Mutating a nanobody against a bacterial YdhG-like protein

The starting design was a 125-residue nanobody (VHH), modelled against a bacterial YdhG-like domain-containing protein. All structures and effects on binding described here were inferred by computation, and none was measured.

Target sequence: MSLTTVDQYLETCPQERLPILNQVRQTIKEALPDAEECIKYGIPTYYQQQNLVHFSNAKTHLGFYPTPEGIIHFAKQFSPYKTSKGAVQFPFNQEIPYDLIREVSLWRLTEVKKGL

Starting nanobody: QVQLVESGGGSVQAGGSLRLSCAASGTTDSIKIMGWFRQAPGKEREGVAALLIFMGRTYYADSVKGRFTVSLDNAKNTVYLQMNSLKPEDTALYYCAAVNREIDDILDPSKYGYWGQGTQVTVSA

The two are predicted to dock like this:
């Protein structure tokens, strides 16, 4: 809650985790070049008109938060992973699916623009 | 159109445990965040814990981290607050609250629209 930037968030993460987290960050930034990068709910957040996606560094997994609608829409692609209403877990002991993260991030922006 | 009913309050000696329940009814599918708040005599209401249902994440005030745990039973639309290692300073009227939208400050009581009646927790030395 006292963190205000994604840089500050990453400073709190273990150094060995940073290559993965920076790649996730870059993947999302490339997909969403006009989104605001900020901290909401204590985690990295990408905002354009609405919160689009979030990610978090958990002990054993990358948390990815594409909204409940995103979890439903990508249910097939998320089937190898643990999911909840608005979250999917990508275990760090497996390859992080950067292409899927990119696809979901782009989809979120497209959906937000349609609802306007 | 959400109703919240707390239960489980009571008296316990320091070091003890209590579990509070908050049963939600009405248009519960619209709830995005449920929170637990408390108010001691002469103090302002303060946030204790929150469950970000729309994200599946929990959040805790620093004063209760490691001692309190929030959980959800979706089948019963009931949120629990497990309180362990209780201290006299945990004595307060505890409230369950809910909001049907995203908010920035999840432990700010002014952001919540639905409230229960409160349940008293008293921790004796």
């Amino acid at each position: 809650m006292s963190l205000t930037t994604v840089d500050q968030y990453l400073e709190t993460c273990p150094q060995e985790r940073l290559p993965i987290l920076n790649q996730v960050r870059q993947t999302i930034k490339e997909a969403l070049p006009d989104a605001e990068e900020c901290i909401k709910y204590g985690i990295p957040t990408y905002y354009q008109q609405q919160n689009l996606v979030h990610f978090s560094n958990a002990k054993t997994h990358l948390g990815f938060y594409p909204t409940p609608e995103g979890i439903i829409h990508f249910a097939k692609q998320f089937s190898p992973y643990k999911t909840s209403k608005g979250a999917v877990q990508f275990p760090f002991n497996q390859e992080i699916p950067y292409d899927l993260i990119r696809e979901v991030s782009l989809w979120r922006l497209t959906e937000v623009k349609k609802g306007l | 159109q959400v109703q919240l009913v707390e239960s489980g309050g009571g008296s316990v000696q320091a070091g003890g445990s209590l579990r509070l329940s908050c049963a939600a009814s009405g248009t519960t599918d619209s709830i995005k965040i449920m929170g637990w708040f408390r108010q001691a005599p002469g103090k302002e209401r303060e946030g204790v814990a929150a469950l970000l249902i729309f994200m599946g994440r929990t959040y805790y005030a620093d004063s209760v981290k490691g001692r309190f745990t929030v959980s959800l039973d979706n089948a019963k639309n009931t949120v629990y607050l497990q309180m362990n290692s209780l201290k006299p300073e945990d004595t307060a009227l505890y409230y369950c609250a809910a909001v049907n939208r995203e908010i920035d400050d999840i432990l700010d009581p002014s952001k919540y629209g639905y409230w229960g009646q409160g349940t008293q927790v008293t921790v004796s030395a």

Residues are numbered sequentially along each chain, not by an antibody scheme. In the starting model, the nanobody's CDR2 and CDR3 loops gathered around Y41, a tyrosine in a loop of the target. L52, F54 and M55 of CDR2 packed against it, as did E102 and I106 of CDR3. Binder E102 also formed hydrogen bonds with target Y41 and N51, and binder I103 used its backbone to hydrogen-bond to Y41.

CDR2 reached the target's strands as well. Binder M55 lay against target H54 and Y65, while binder R57 rested on target I43 and Y65 and made a hydrogen bond to the latter. This design was the first baseline, meaning the best design so far, from which each step was made and against which it was judged.

1. L52Y in CDR2 and D104Y in CDR3 together gave a far poorer predicted binder. L52 had packed against target Y41, while D104 had only grazed target K40. The variant could not be placed on the target with confidence, so its new contacts were unknown. A tyrosine ring may have been too bulky for the leucine's place beside Y41, but the effects of the two mutations could not be separated. Neither was kept.

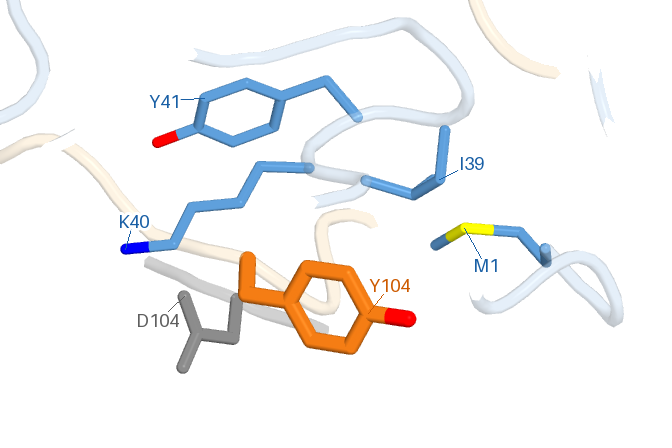
Binder mutation D104Y, laid onto the earlier design's pose, with the old side chain in gray, the new one in orange and target M1, I39, K40 and Y41 in blue. Each close-up shows one of several predicted models, with close polar atoms joined by dashes; the discussion ignores those that don't recur across predictions.

2. G113S, in CDR3, left predicted binding about the same. Neither the glycine nor the serine made a lasting contact with the target, so the added hydroxyl group apparently had nothing there to engage or obstruct. The baseline stayed as it was.

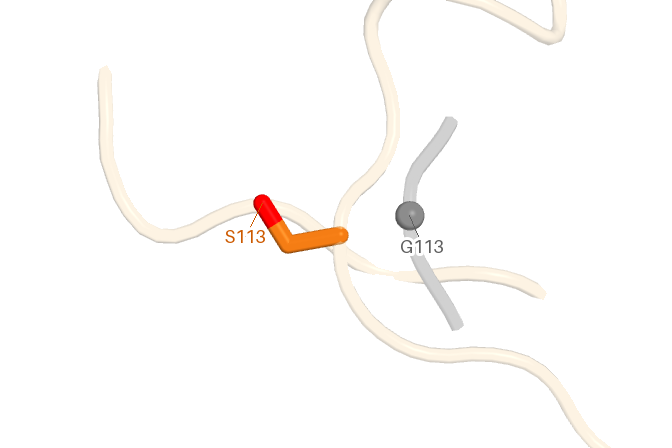
Binder mutation G113S, with no target residue near enough to be drawn.

3. The pair M55F in CDR2 and D104S in CDR3 was predicted to diminish binding sharply. M55 had touched target Y41, H54 and Y65, linking the loop to the strands, whereas D104 had barely reached target K40. No reliable pose emerged for the variant. A flexible methionine can bend between aromatic side chains in ways that a rigid phenyl ring cannot, which was a plausible cause, although D104S may have contributed. Both mutations were dropped.

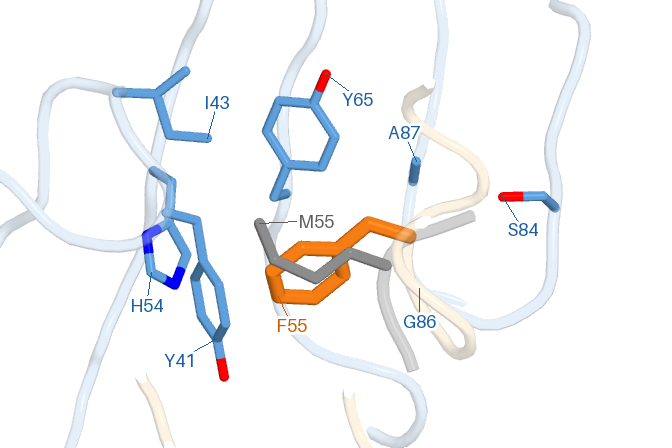
Binder mutation M55F, shown with target residues including Y41, I43, H54 and Y65.

4. With R57N and Y59G, both in CDR2, the nanobody was predicted to bind far worse. R57 had lain across target I43 and Y65 and hydrogen-bonded to Y65, while Y59 had no steady partner on the target. The variant's position was too uncertain for contacts to be read. Asparagine may have lacked arginine's reach, and glycine may have loosened the backbone nearby. The baseline was unchanged.

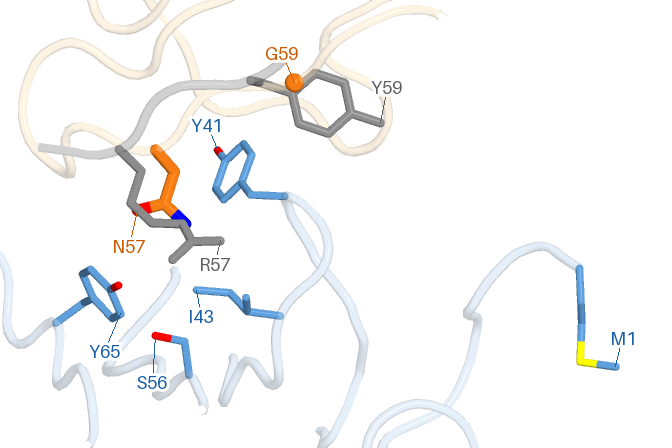
Binder mutations R57N and Y59G, with target M1, Y41, I43, S56 and Y65.

5. D105G, in CDR3, made no appreciable difference to predicted binding. Position 105 had no stable contact with the target before or after. Elsewhere, the backbone of binder F54 gained a hydrogen bond to the backbone of target G86, a reminder that an extra contact in a model need not improve the prediction. The mutation was not carried forward.

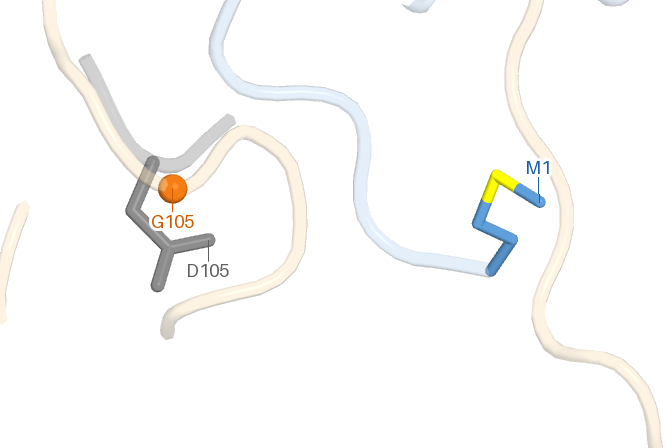
Binder mutation D105G, with target M1.

6. Combining Y59W in CDR2 with I106V in CDR3 produced a much poorer predicted binder. I106 had been part of the hydrophobic rim around target Y41, and Y59 had made no consistent contact. The variant found no dependable placement. Valine is a carbon shorter than isoleucine and may have left a gap, or the large tryptophan may have crowded the site. The pair was discarded.

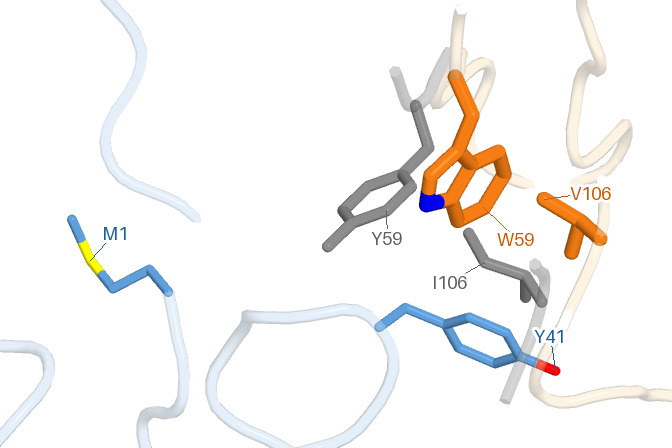
Binder mutations Y59W and I106V, with target M1 and Y41.

7. F54V and R57E, both in CDR2, were predicted to diminish binding greatly. Binder F54 had packed against target Y41, and binder R57 against target I43 and Y65, with a hydrogen bond to Y65. With no trustworthy pose for the variant, only chemistry suggested reasons: valine offers much less surface than phenylalanine, and glutamate is shorter than arginine, opposite in charge and ordinarily unable to donate a side-chain hydrogen bond. Neither mutation was retained.

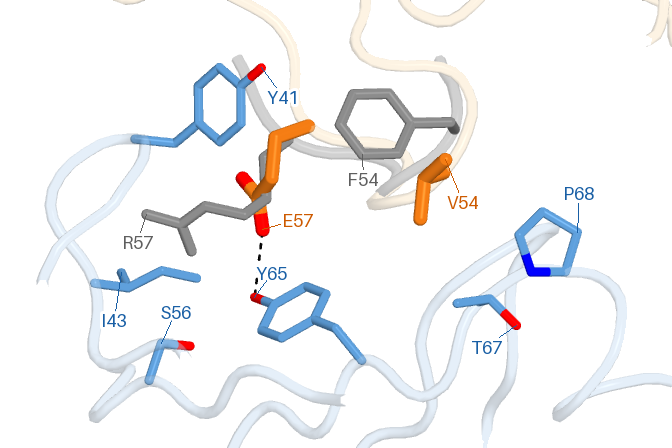
Binder mutations F54V and R57E, with target residues including Y41, I43, Y65 and P68.

8. The CDR3 mutation N100D was predicted to bind about as well as the baseline. It replaced an amide with a similarly shaped acid, and neither side chain steadily touched the target. Binder Y59 picked up a hydrogen bond to the backbone of target G42, without evident benefit. The starting design remained the baseline.

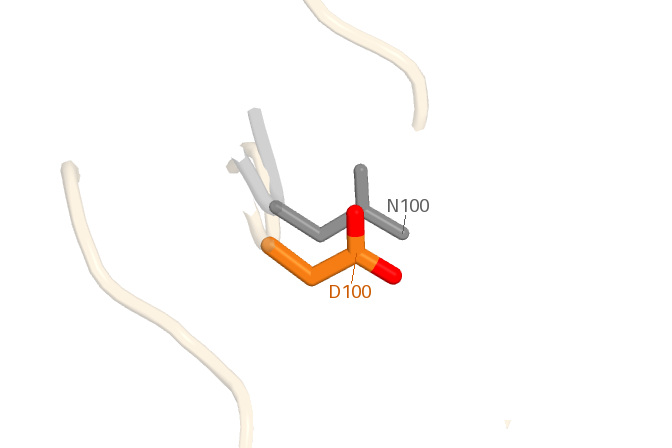
Binder mutation N100D, with no target residue within drawing range.

9. I53S, in CDR2, had essentially no effect on predicted binding. Although its neighbours L52 and F54 both pressed on target Y41, I53 only brushed target K85, and the serine did likewise. That marginal role probably explained why a large hydrophobic side chain could give way to a small polar one. The mutation was not adopted.

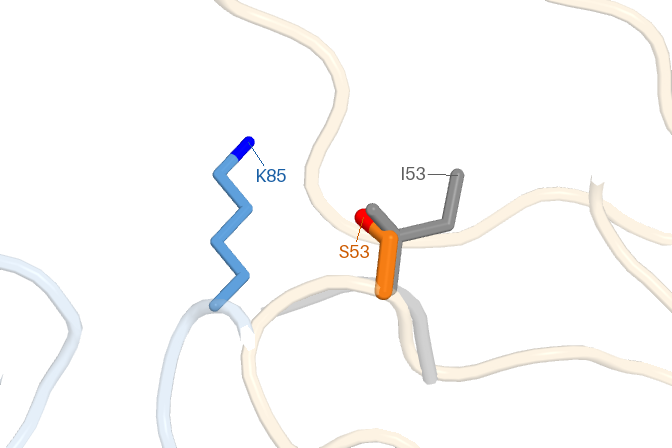
Binder mutation I53S, with target K85.

10. G56D, in CDR2, was predicted to boost binding. The glycine had scarcely touched S84, in a target loop, whereas the aspartate packed against that serine and hydrogen-bonded to it. A carboxylate is a good acceptor for a serine hydroxyl, so the gain probably came from engaging a polar group that had been nearly unused. Elsewhere, binder D104 settled against target K40, and binder E102 lost its hydrogen bond to target Y41. The G56D design became the baseline.

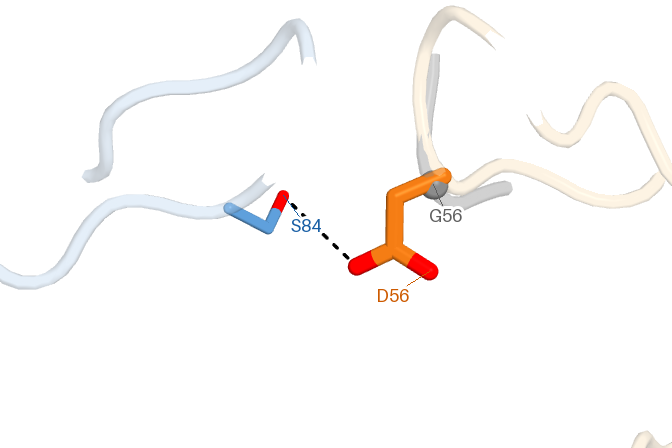
Binder mutation G56D, with target S84.

11. Adding N100D and L107Y, both in CDR3, gave a better predicted binder. Neither position held a steady target contact before or after, so direct contacts did not explain the result. Other residues did change partners: binder Y59 gained a hydrogen bond to the backbone of target Y41, and binder E102 recovered its bond to Y41, while binder D104 lost its packing and salt bridge with target K40. The mutations may have subtly reseated the loops around Y41. N100D alone had been neutral in step 8, but on a different baseline, and L107Y was not tried alone, so the credit belonged to the pair. Both joined G56D in the baseline.

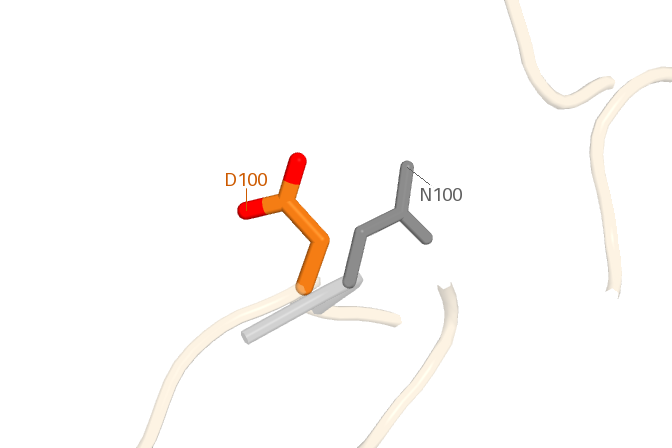
Binder mutation N100D, with no target residue close enough to appear.

12. With R57F and Y59Q in CDR2, the design was predicted to bind worse. F57 still covered target I43 and Y65 and also reached Y41, but it could not supply arginine's hydrogen bond to Y65. Q59 kept the bond to the Y41 backbone but lost the packing that Y59 by now made against that residue. Binder E102 also lost its hydrogen bonds to target Y41 and N51, while binder D104 regained its packing and salt bridge with target K40. These gains apparently did not offset the losses, and the baseline stood.

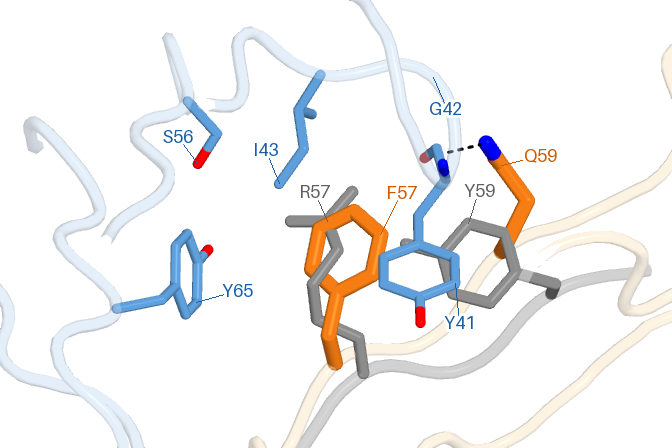
Binder mutations R57F and Y59Q, with target Y41, G42, I43, S56 and Y65.

13. L52I and Y59I, both in CDR2, were predicted to diminish binding. Each isoleucine packed against target Y41, but position 59 no longer hydrogen-bonded to its backbone. Binder R57 bonded to that backbone instead, giving up its packing and hydrogen bond with target Y65. The arginine may thus have filled a vacancy on the loop at the expense of its hold on the strand. Neither mutation was kept.

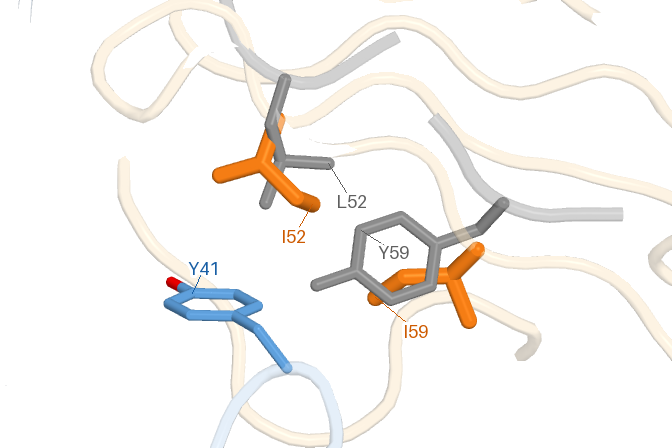
Binder mutations Y59I and L52I, with target Y41.

14. L52W alone, in CDR2, made the nanobody a far poorer predicted binder. The leucine had sat against target Y41, and with tryptophan there the complex could not be modelled reliably. This single mutation supported the idea, raised by L52Y in step 1, that position 52 had little room for a large aromatic ring. The baseline kept its leucine.

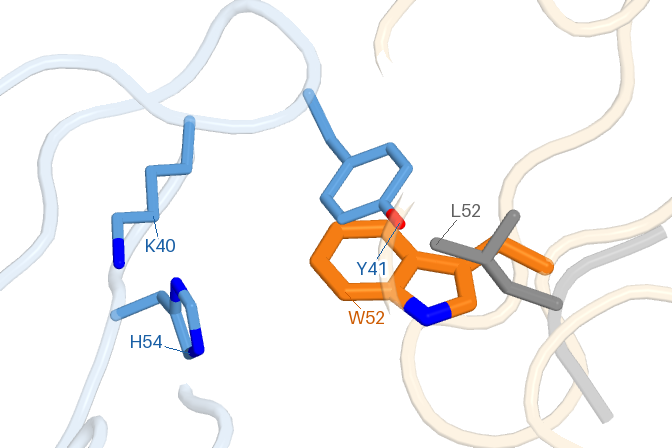
Binder mutation L52W, with target K40, Y41 and H54.

15. The variant carrying Y59F in CDR2 and I103R in CDR3 was predicted to bind much worse. F59 stayed against target Y41 but lost the hydrogen bond to its backbone. R103 made only glancing contact with Y41, where the backbone of I103 had formed a hydrogen bond, and binder I106 came away from Y41 too. Arginine has the same backbone groups as isoleucine, so these losses suggested that CDR3 had shifted. The pair was set aside.

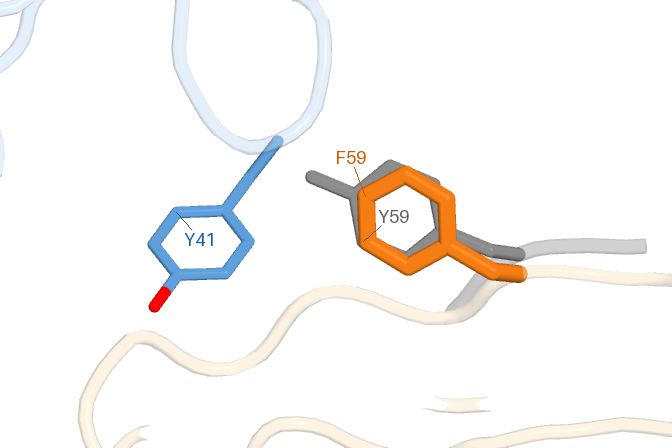
Binder mutation Y59F, with target Y41.

16. M55I, in CDR2, was predicted to diminish binding severely. Isoleucine still packed against target Y41 and Y65 but no longer reached target H54. Both side chains are hydrophobic, yet isoleucine is shorter and branches next to the backbone. The site therefore seemed to need methionine's length and flexibility, a reading consistent with M55F in step 3. M55 was retained.

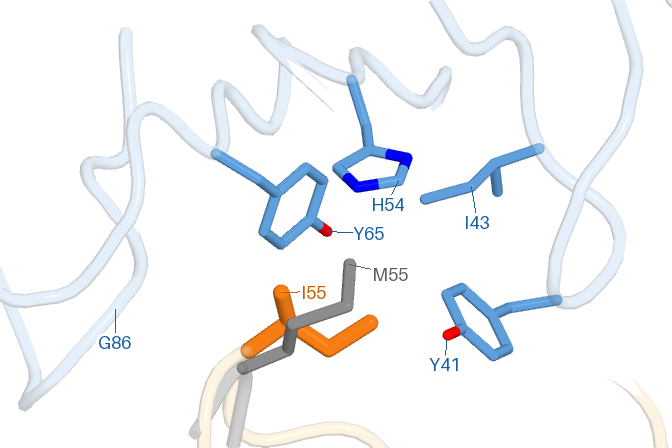
Binder mutation M55I, with target Y41, I43, H54, Y65 and G86.

17. Y59F by itself, in CDR2, yielded a poorer predicted binder. The ring still lay against target Y41, but removing the hydroxyl removed the hydrogen bond to that residue's backbone, the likely source of the loss. The drop was smaller than in step 15, on the same baseline, implying that I103R had carried an additional cost there. The baseline kept Y59.

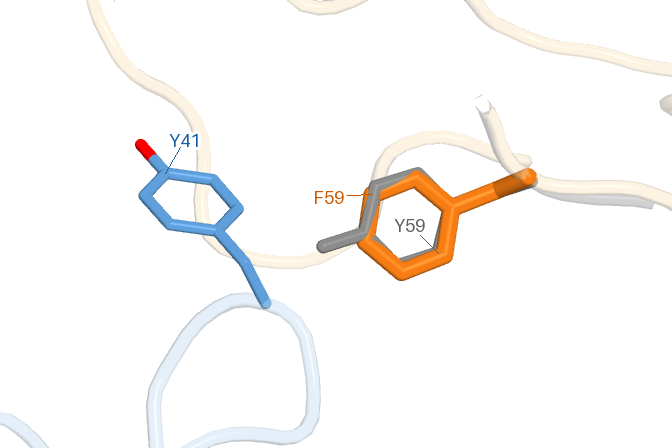
Binder mutation Y59F, shown beside target Y41.

The best design overall was the baseline set in step 11, carrying G56D, N100D and L107Y. It was predicted to bind far better than the starting nanobody, and its interface was modelled with confidence.

Final nanobody: QVQLVESGGGSVQAGGSLRLSCAASGTTDSIKIMGWFRQAPGKEREGVAALLIFMDRTYYADSVKGRFTVSLDNAKNTVYLQMNSLKPEDTALYYCAAVDREIDDIYDPSKYGYWGQGTQVTVSA

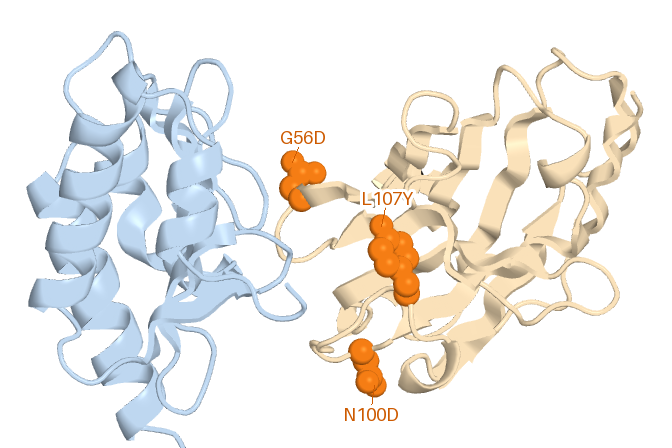
The whole final complex, with the target in pale blue, the binder in pale orange and the side chains changed by G56D, N100D and L107Y as orange spheres.

Taken together, the predictions favored a binder that enclosed target Y41 with both hydrophobic surface and hydrogen bonds. Binder L52, F54, M55, Y59 and I106 supplied the packing, while Y59, E102 and the backbone of I103 supplied the bonds, with E102 also reaching target N51. Single mutations gave the clearest preferences: leucine over a bulky ring at 52, a long, flexible methionine at 55 to reach target H54, an aspartate at 56 to engage target S84, and a tyrosine with its hydroxyl at 59. Paired mutations suggested, less firmly, keeping an aromatic ring at 54, isoleucines at 103 and 106, and an arginine at 57 to cover target I43 and bond to target Y65. Binder D100 and Y107 were favored together, apparently through an indirect effect.

The predictions disfavored crowding or trimming the side chains around target Y41, and trading hydrogen-bonding groups at binder positions 57 and 59 for purely hydrophobic ones. A salt bridge to target K40 appeared dispensable, and the mutations tried at binder positions 53, 105 and 113 offered no predicted gain.